The target is [ribosomal protein bS18]-alanine N-acetyltransferase from Betaproteobacteria.

Target sequence: MSSVPSPIPQFEAAPPPVQKLYFYRMQATDISDVLAIENDVYPFPWTRGNFLDSINSGYETWILRDGSGALNGYFLLMPSVDDAHLLNITVHRDLQGQGIGLLLLDKAKAIAQERKLEAILLEVRPSNTRAEKIYRRYGFSRIGVRKGYYPAPNNQREDALVMKLAL

Starting nanobody, numbered sequentially: EVQLVESGGGLVQAGGSLRLSCAASGFTSPIDNAYWYRQAPGKEREWVAAIDKDGEIRYADSVKGRFTISRDNSKNTVYLQMNSLKPEDTAVYYCNVFNYDGPDVADMYWGQGTQVTVSS

A model of the two together, with the target as the first chain:
Amino acid sequence: MSSVPSPIPQFEAAPPPVQKLYFYRMQATDISDVLAIENDVYPFPWTRGNFLDSINSGYETWILRDGSGALNGYFLLMPSVDDAHLLNITVHRDLQGQGIGLLLLDKAKAIAQERKLEAILLEVRPSNTRAEKIYRRYGFSRIGVRKGYYPAPNNQREDALVMKLAL
Amino acid sequence: EVQLVESGGGLVQAGGSLRLSCAASGFTSPIDNAYWYRQAPGKEREWVAAIDKDGEIRYADSVKGRFTISRDNSKNTVYLQMNSLKPEDTAVYYCNVFNYDGPDVADMYWGQGTQVTVSS
């Protein structure tokens, strides 16, 4: 050991305290909070209009807040005849890796099951290997590719991996 | 007092086994969804295994076939049986629980973690 050793803290990256989390239907008044996260997390974020359009179309648009009212994350799920499309699922940057994304997926899954839908579909960038791994571990499997679906730097396009969770 | 208490960590040689426990103390209902995470020093916390209220079980690829998650609702306890341990399994292991209070409210709990050290 060095001559001046620092003790190694037990649980240096300690998990957050016990907390109660609340799901709400997203409303227009939530969009400013949503955009603050959206713009921080993504290089090609959705616009205010995209969120408003989803609400006005009657999609399953949900937010998750803690007891202080702080926005922890959100998702937008578009139900159709046989399946639902998870259009956007996002966790606050500072809260990533703490299980909140799984909680959002659980809620989306429960909504789709209550509607008796057969599957949830989503798209993910191949370059976003962390998200793809999370979806695979949750039970999504890759079913296809959509060529040039996403914008990329320098006016390029990136394909989308299409993934499916059977219900 | 409502809390999660992990136990069962320790020092073990490569190829050995450990069984971690996550006991839910003070809960008024059974555990709904339970997860094991681990975090090595200087690394990001990573998901290891899950068991949900429907009994569906999932594993990280790095542990599949070696680790088994289970639960005993009568003891309100979740277990992680870890076999064929490797030095890269060395980490603090955390239990994470979500319990639902109706469809729109979740209680999220984290334990304080238990150290697992696998020597070569």
């Amino acid at each position: 050991m060095s001559s001046v050793p620092s003790p190694i803290p037990q649980f240096e990256a300690a998990p957050p305290p016990v907390q109660k989390l609340y799901f709400y239907r997203m409303q227009a008044t939530d969009i400013s909070d949503v955009l603050a996260i959206e713009n921080d997390v993504y290089p090609f974020p959705w616009t205010r209009g995209n969120f408003l359009d989803s609400i006005n179309s009657g999609y399953e648009t949900w937010i998750l807040r803690d007891g202080s009212g702080a926005l922890n994350g959100y998702f937008l799920l578009m139900p159709s005849v046989d399946d639902a499309h998870l259009l956007n699922i996002t966790v606050h940057r500072d809260l990533q890796g703490q299980g909140i994304g799984l909680l959002l997926l659980d809620k989306a899954k429960a909504i789709a099951q209550e509607r008796k839908l057969e599957a949830i579909l989503l798209e993910v960038r191949p370059s976003n290997t962390r998200a793809e791994k999370i979806y695979r571990r949750y039970g999504f499997s890759r079913i296809g590719v959509r060529k040039g679906y996403y914008p990329a730097p320098n006016n390029q396009r990136e394909d989308a991996l299409v993934m499916k969770l059977a219900l | 007092e409502v809390q999660l208490v992990e136990s069962g960590g320790g020092l073990v040689q490569a190829g050995g086994s450990l069984r971690l426990s996550c006991a839910a103390s003070g809960f008024t209902s059974p555990i709904d969804n339970a997860y094991w995470y681990r975090q090595a020093p200087g690394k990001e916390r990573e998901w290891v295994a899950a068991i949900d209220k429907d009994g569906e079980i999932r594993y990280a690829d790095s542990v599949k076939g070696r680790f088994t998650i289970s639960r005993d609702n009568s003891k309100n306890t979740v277990y992680l049986q870890m076999n064929s341990l490797k030095p890269e399994d060395t980490a603090v292991y955390y239990c994470n629980v979500f319990n639902y209070d109706g469809p729109d409210v979740a209680d999220m709990y984290w334990g304080q973690g238990t150290q697992v050290t696998v020597s070569s």

All structures and binding outcomes here were predicted in silico, not measured.

The first mutant was D101→E in CDR3, where the aspartate only grazed target K20. The calculation favored it, and it became the template. Glutamate formed a salt bridge with K20, probably because its extra methylene supplied the reach. Binder E46 also gained a salt bridge with target R137.

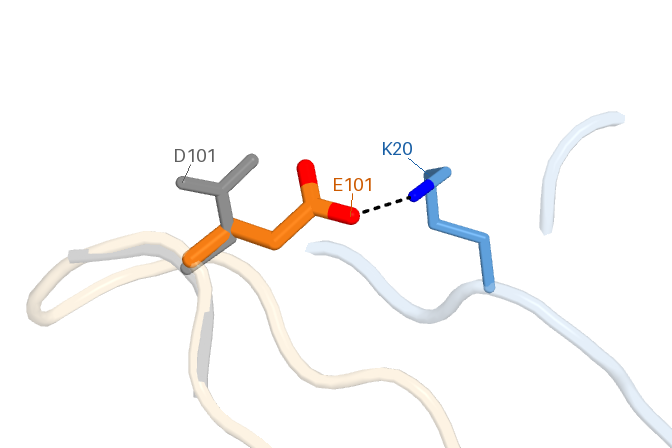
D101→E beside target K20, with the old side chain gray, the new one orange and target residues blue. Here and below, any dashes link polar atoms that lie close in one sampled model; only those that persist from model to model count as bonds in the text.

Next came E56→W, R58→E and D107→F. E56 and D107 had formed salt bridges with target K109 and K20, respectively, while R58 lay against target Y138 and hydrogen-bonded to its backbone. The combination was inferior by the score. All three new side chains found packing contacts, but those polar links vanished, along with two framework salt bridges. Packing apparently could not compensate.

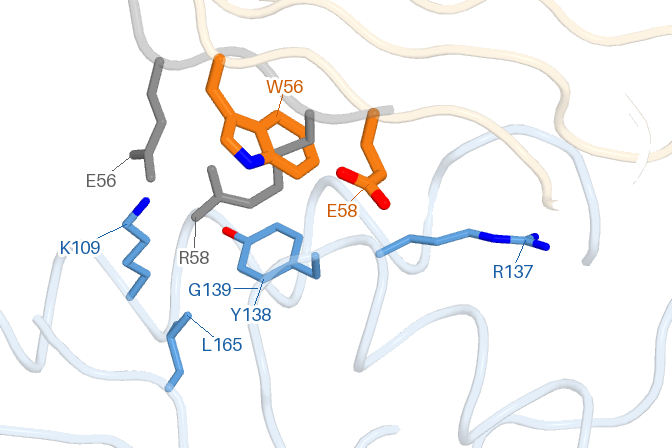
R58→E and E56→W near target K109, R137 and Y138.

A106→V changed a CDR3 residue that touched target L103 and paired its backbone with target L21. It was predicted to stabilize the complex and was carried forward. Valine kept both contacts and also reached target F23, plausibly filling the hydrophobic patch better than a methyl group.

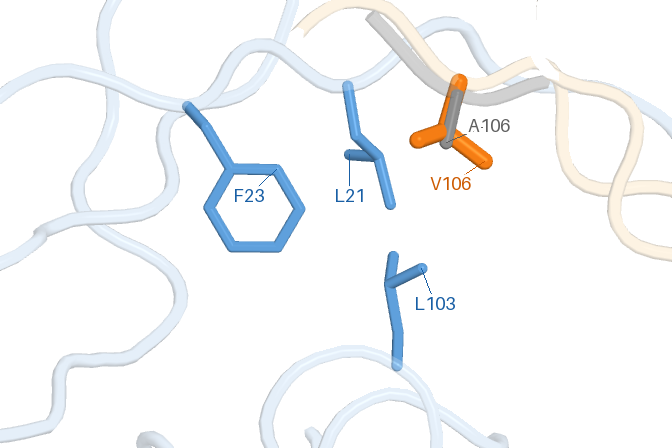
A106→V among target L21, F23 and L103.

D107→Y replaced the aspartate bridging to target K20. The prediction was essentially unchanged, so the template stayed. Tyrosine lay against the lysine and hydrogen-bonded to it, seemingly an even trade for the charge pair.

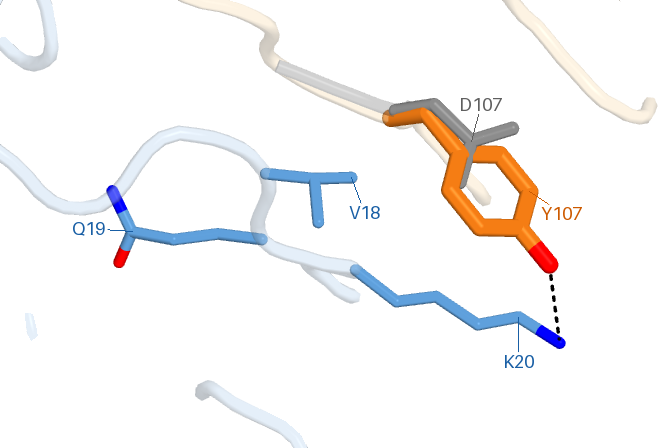
D107→Y beside target V18, Q19 and K20.

P103→L altered a CDR3 proline whose backbone hydrogen-bonded to target K107. The calculation disfavored it. Leucine preserved that bond but added nothing, and neighboring binder D104 lost contact with target W62. Proline's rigid ring may have helped shape the loop.

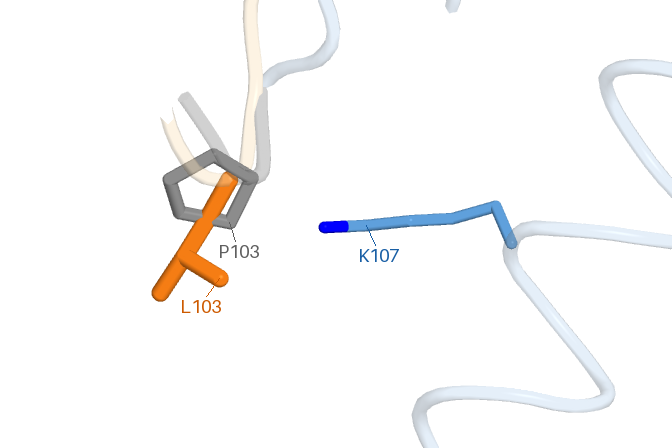
P103→L beside target K107.

R58→Y swapped out the CDR2 arginine that rested on target Y138 and bonded to its backbone. This was expected to hurt badly. Tyrosine packed against target R137 and Y138 without the hydrogen bond, and binder E44 lost its salt bridge with target R130. A long, flexible donor probably suited that backbone better than a ring.

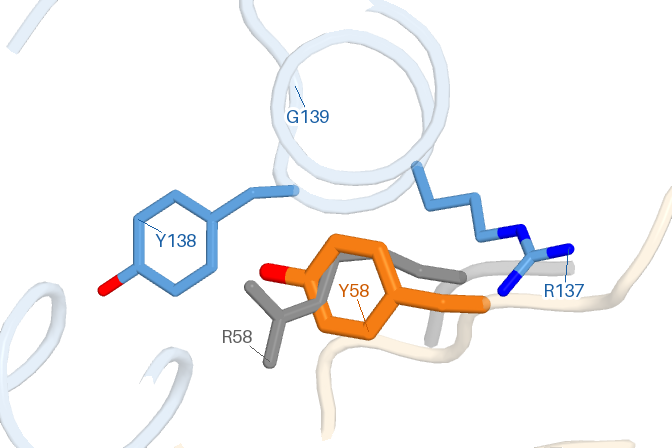
R58→Y near target R137, Y138 and G139.

Y35→F, N96→D and M108→R were tried together. On the target, Y35 had contacted L102 and hydrogen-bonded to D106, N96 had brushed G99, and M108 had nestled against Q19, L21 and I100. The mutant was predicted to destabilize the complex. The pose shifted, F35 lacked the hydroxyl for D106, and R108 exchanged methionine's packing for hydrogen bonds to target Q98, which D96 only skimmed. No single substitution could be blamed.

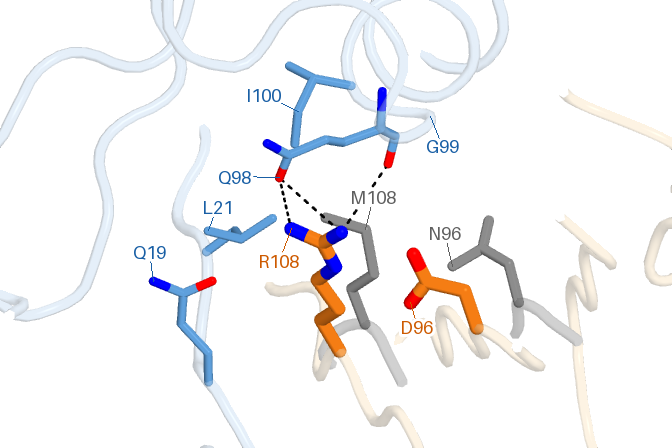
M108→R and N96→D near target Q19, L21, Q98, G99 and I100.

M108→G removed the side chain lying against target Q19, L21 and I100. It proved inferior by the score. The backbone bond to Q19 survived, but the packing disappeared. Lost contact, glycine's extra flexibility in a paired strand, or both could have been responsible.

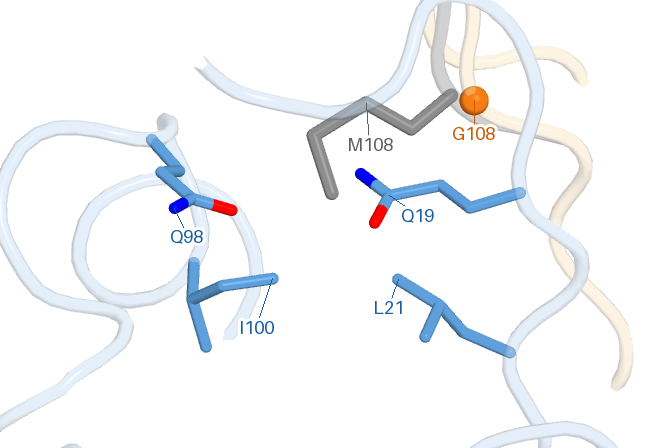
M108→G among target Q19, L21, Q98 and I100.

Another mutant combined Y100→R, M108→D and Y109→L. The tyrosines had touched target L103 and V18, respectively, and the methionine target Q19, L21 and I100. The calculation strongly disfavored it. No reliable binding arrangement emerged, so new contacts could not be assigned. Putting two charges against largely nonpolar surfaces was a plausible cause.

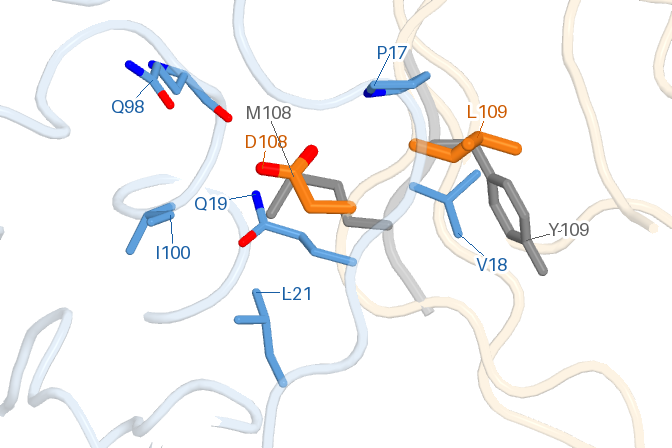
M108→D and Y109→L, overlaid on the template's pose, near target V18, Q19, L21 and I100.

N96→K changed the asparagine that lightly touched target G99. It was predicted to destabilize the complex severely. Lysine made only marginal contact with target Q98 and G99, while binder N33 lost its bond to target D106, and binder E46 and W47 lost polar links to target R137. A long, charged side chain here may have disturbed how the nanobody sat.

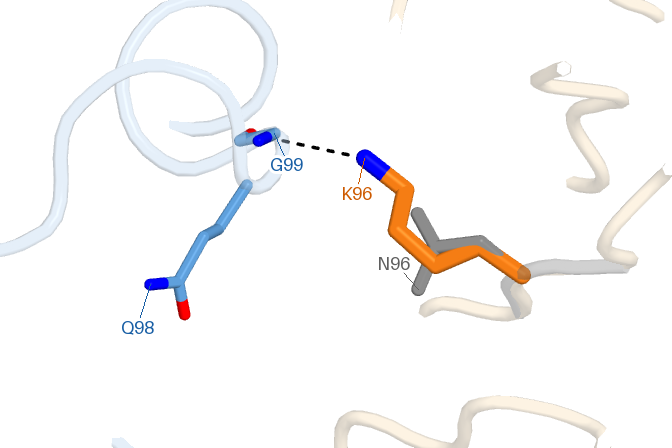
N96→K near target Q98 and G99, with the old binder overlaid on the new pose.

G102→T, D107→Y and M108→T followed. G102 had no consistent target partner, D107 bridged to target K20, and M108 contacted target Q19, L21 and I100. The trio was superior by the score and became the template. T102 stayed off the target, Y107 packed and hydrogen-bonded with K20, and T108 retained only the backbone bond to Q19. These contacts did not explain the gain, especially as D107→Y alone had been neutral. Threonine might have restrained the loop at 102 or, unlike glycine, supported the strand at 108.

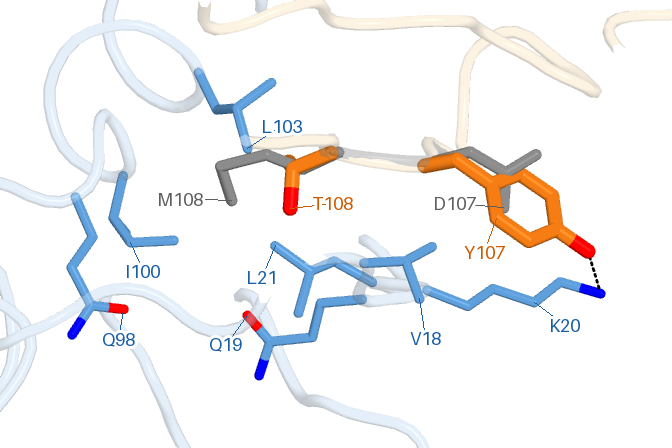
M108→T and D107→Y near target Q19, K20, L21 and I100.

I57→T altered a CDR2 residue without a persistent target contact. The calculation was indifferent, and isoleucine was kept. Threonine found no partner either. Binder E56 lost its salt bridge with target K109, suggesting that this pair contributed little.

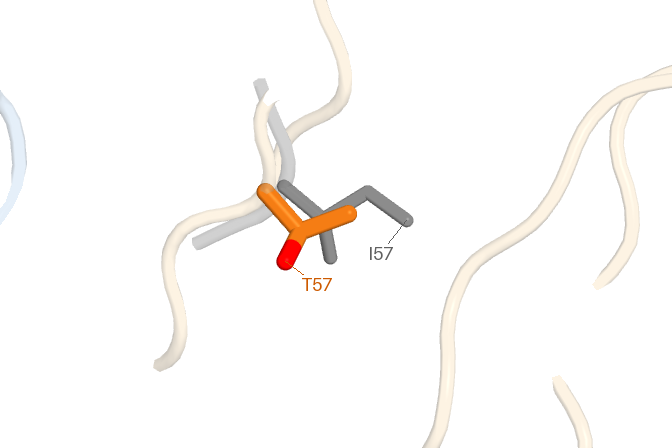
I57→T, with no target residue close enough to draw.

In CDR1, I31→F changed another residue lying clear of the target. It was expected neither to help nor to hurt, and was not adopted. The ring also stayed out of contact, which probably explained the tie.

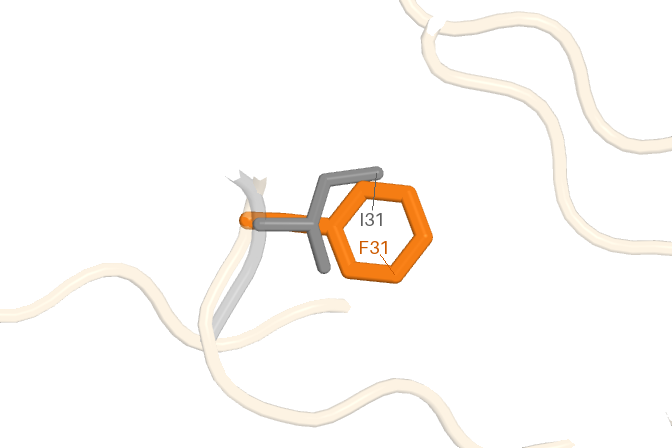
I31→F, with no target residue in drawing range.

D104→W replaced an aspartate that formed a salt bridge with target K107 and met target F23 through both packing and backbone pairing. The substitution was disfavored by the calculation. Tryptophan kept the backbone bond and reached target W62, but this apparently did not repay the lost salt bridge and F23 packing.

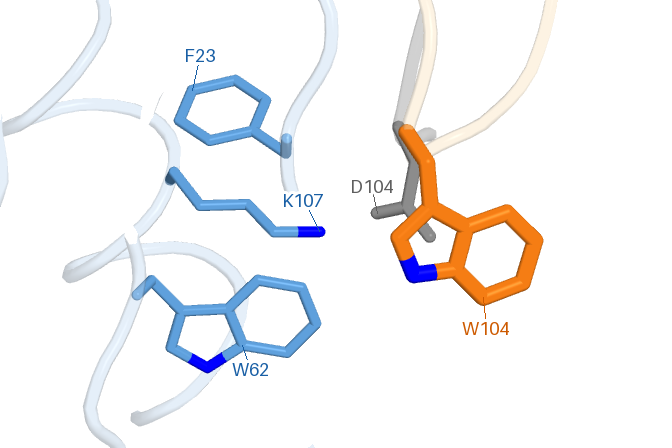
D104→W among target F23, W62 and K107.

Y35→F, F98→L and Y107→N came as a set. On the target, Y35 had touched L102, F98 had covered G99, L102 and L103, and Y107 had engaged K20. The mutant was far inferior by the score. F35 still met L102, but L98 reached only L103, and N107 hydrogen-bonded to K20 without packing. Polar links to target D106 and R137 also broke. Reduced aromatic coverage was a likely contributor, though the substitutions were not tested separately.

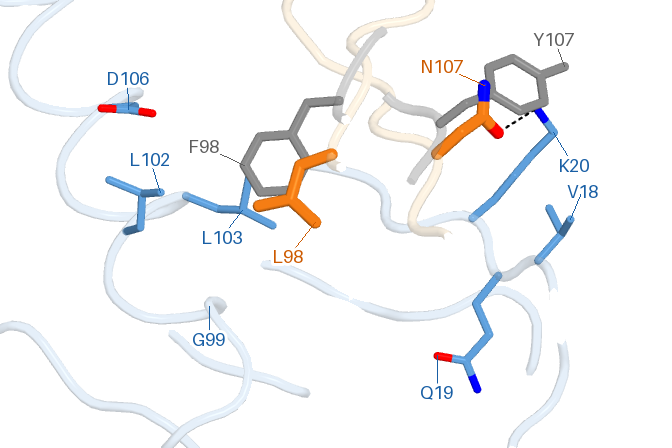
F98→L and Y107→N near target K20, G99, L102 and L103.

N99→K changed a CDR3 residue with no lasting target contact. The prediction held level, and the template was retained. Lysine likewise engaged nothing, so its charge presumably sat away from the interface.

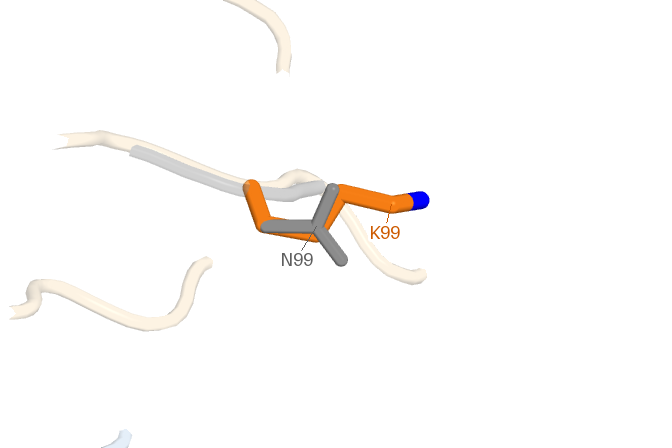
N99→K, with no target residue near enough to show.

The best design carried D101→E, G102→T, A106→V, D107→Y and M108→T, and the calculation strongly favored it over the start.

Final sequence: EVQLVESGGGLVQAGGSLRLSCAASGFTSPIDNAYWYRQAPGKEREWVAAIDKDGEIRYADSVKGRFTISRDNSKNTVYLQMNSLKPEDTAVYYCNVFNYETPDVVYTYWGQGTQVTVSS

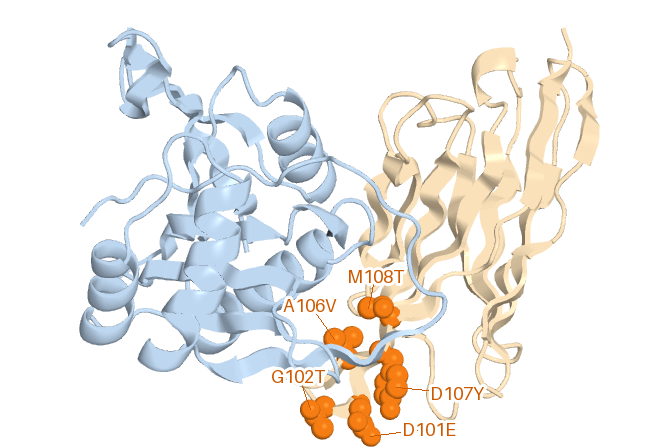
The final complex, with the target pale blue, the binder pale orange and side chains that differ from the start as orange spheres.

Overall, the predictions favored a CDR3 whose backbone at 104, 106 and 108 paired with target F23, L21 and Q19. Around that strand, they preferred valine at 106 against target L21 and L103, proline at 103, glutamate at 101 for target K20, and aspartate at 104 for target K107. Position 107 accepted aspartate or tyrosine. Position 108 accommodated methionine or, with accompanying substitutions, threonine.

Beyond the strand, they favored arginine at 58 beside target Y138 and the small, neutral asparagine at 96. Binder Y35 and F98 over target L102 and L103 also seemed worth keeping, although that evidence came from combined substitutions. The changes to avoid, by the calculation, were lysine at 96, tyrosine at 58, leucine at 103, tryptophan at 104, glycine at 108 and, less certainly, a charge at 108. Substitutions at the noncontacting positions 31, 57 and 99 made no clear difference to predicted binding.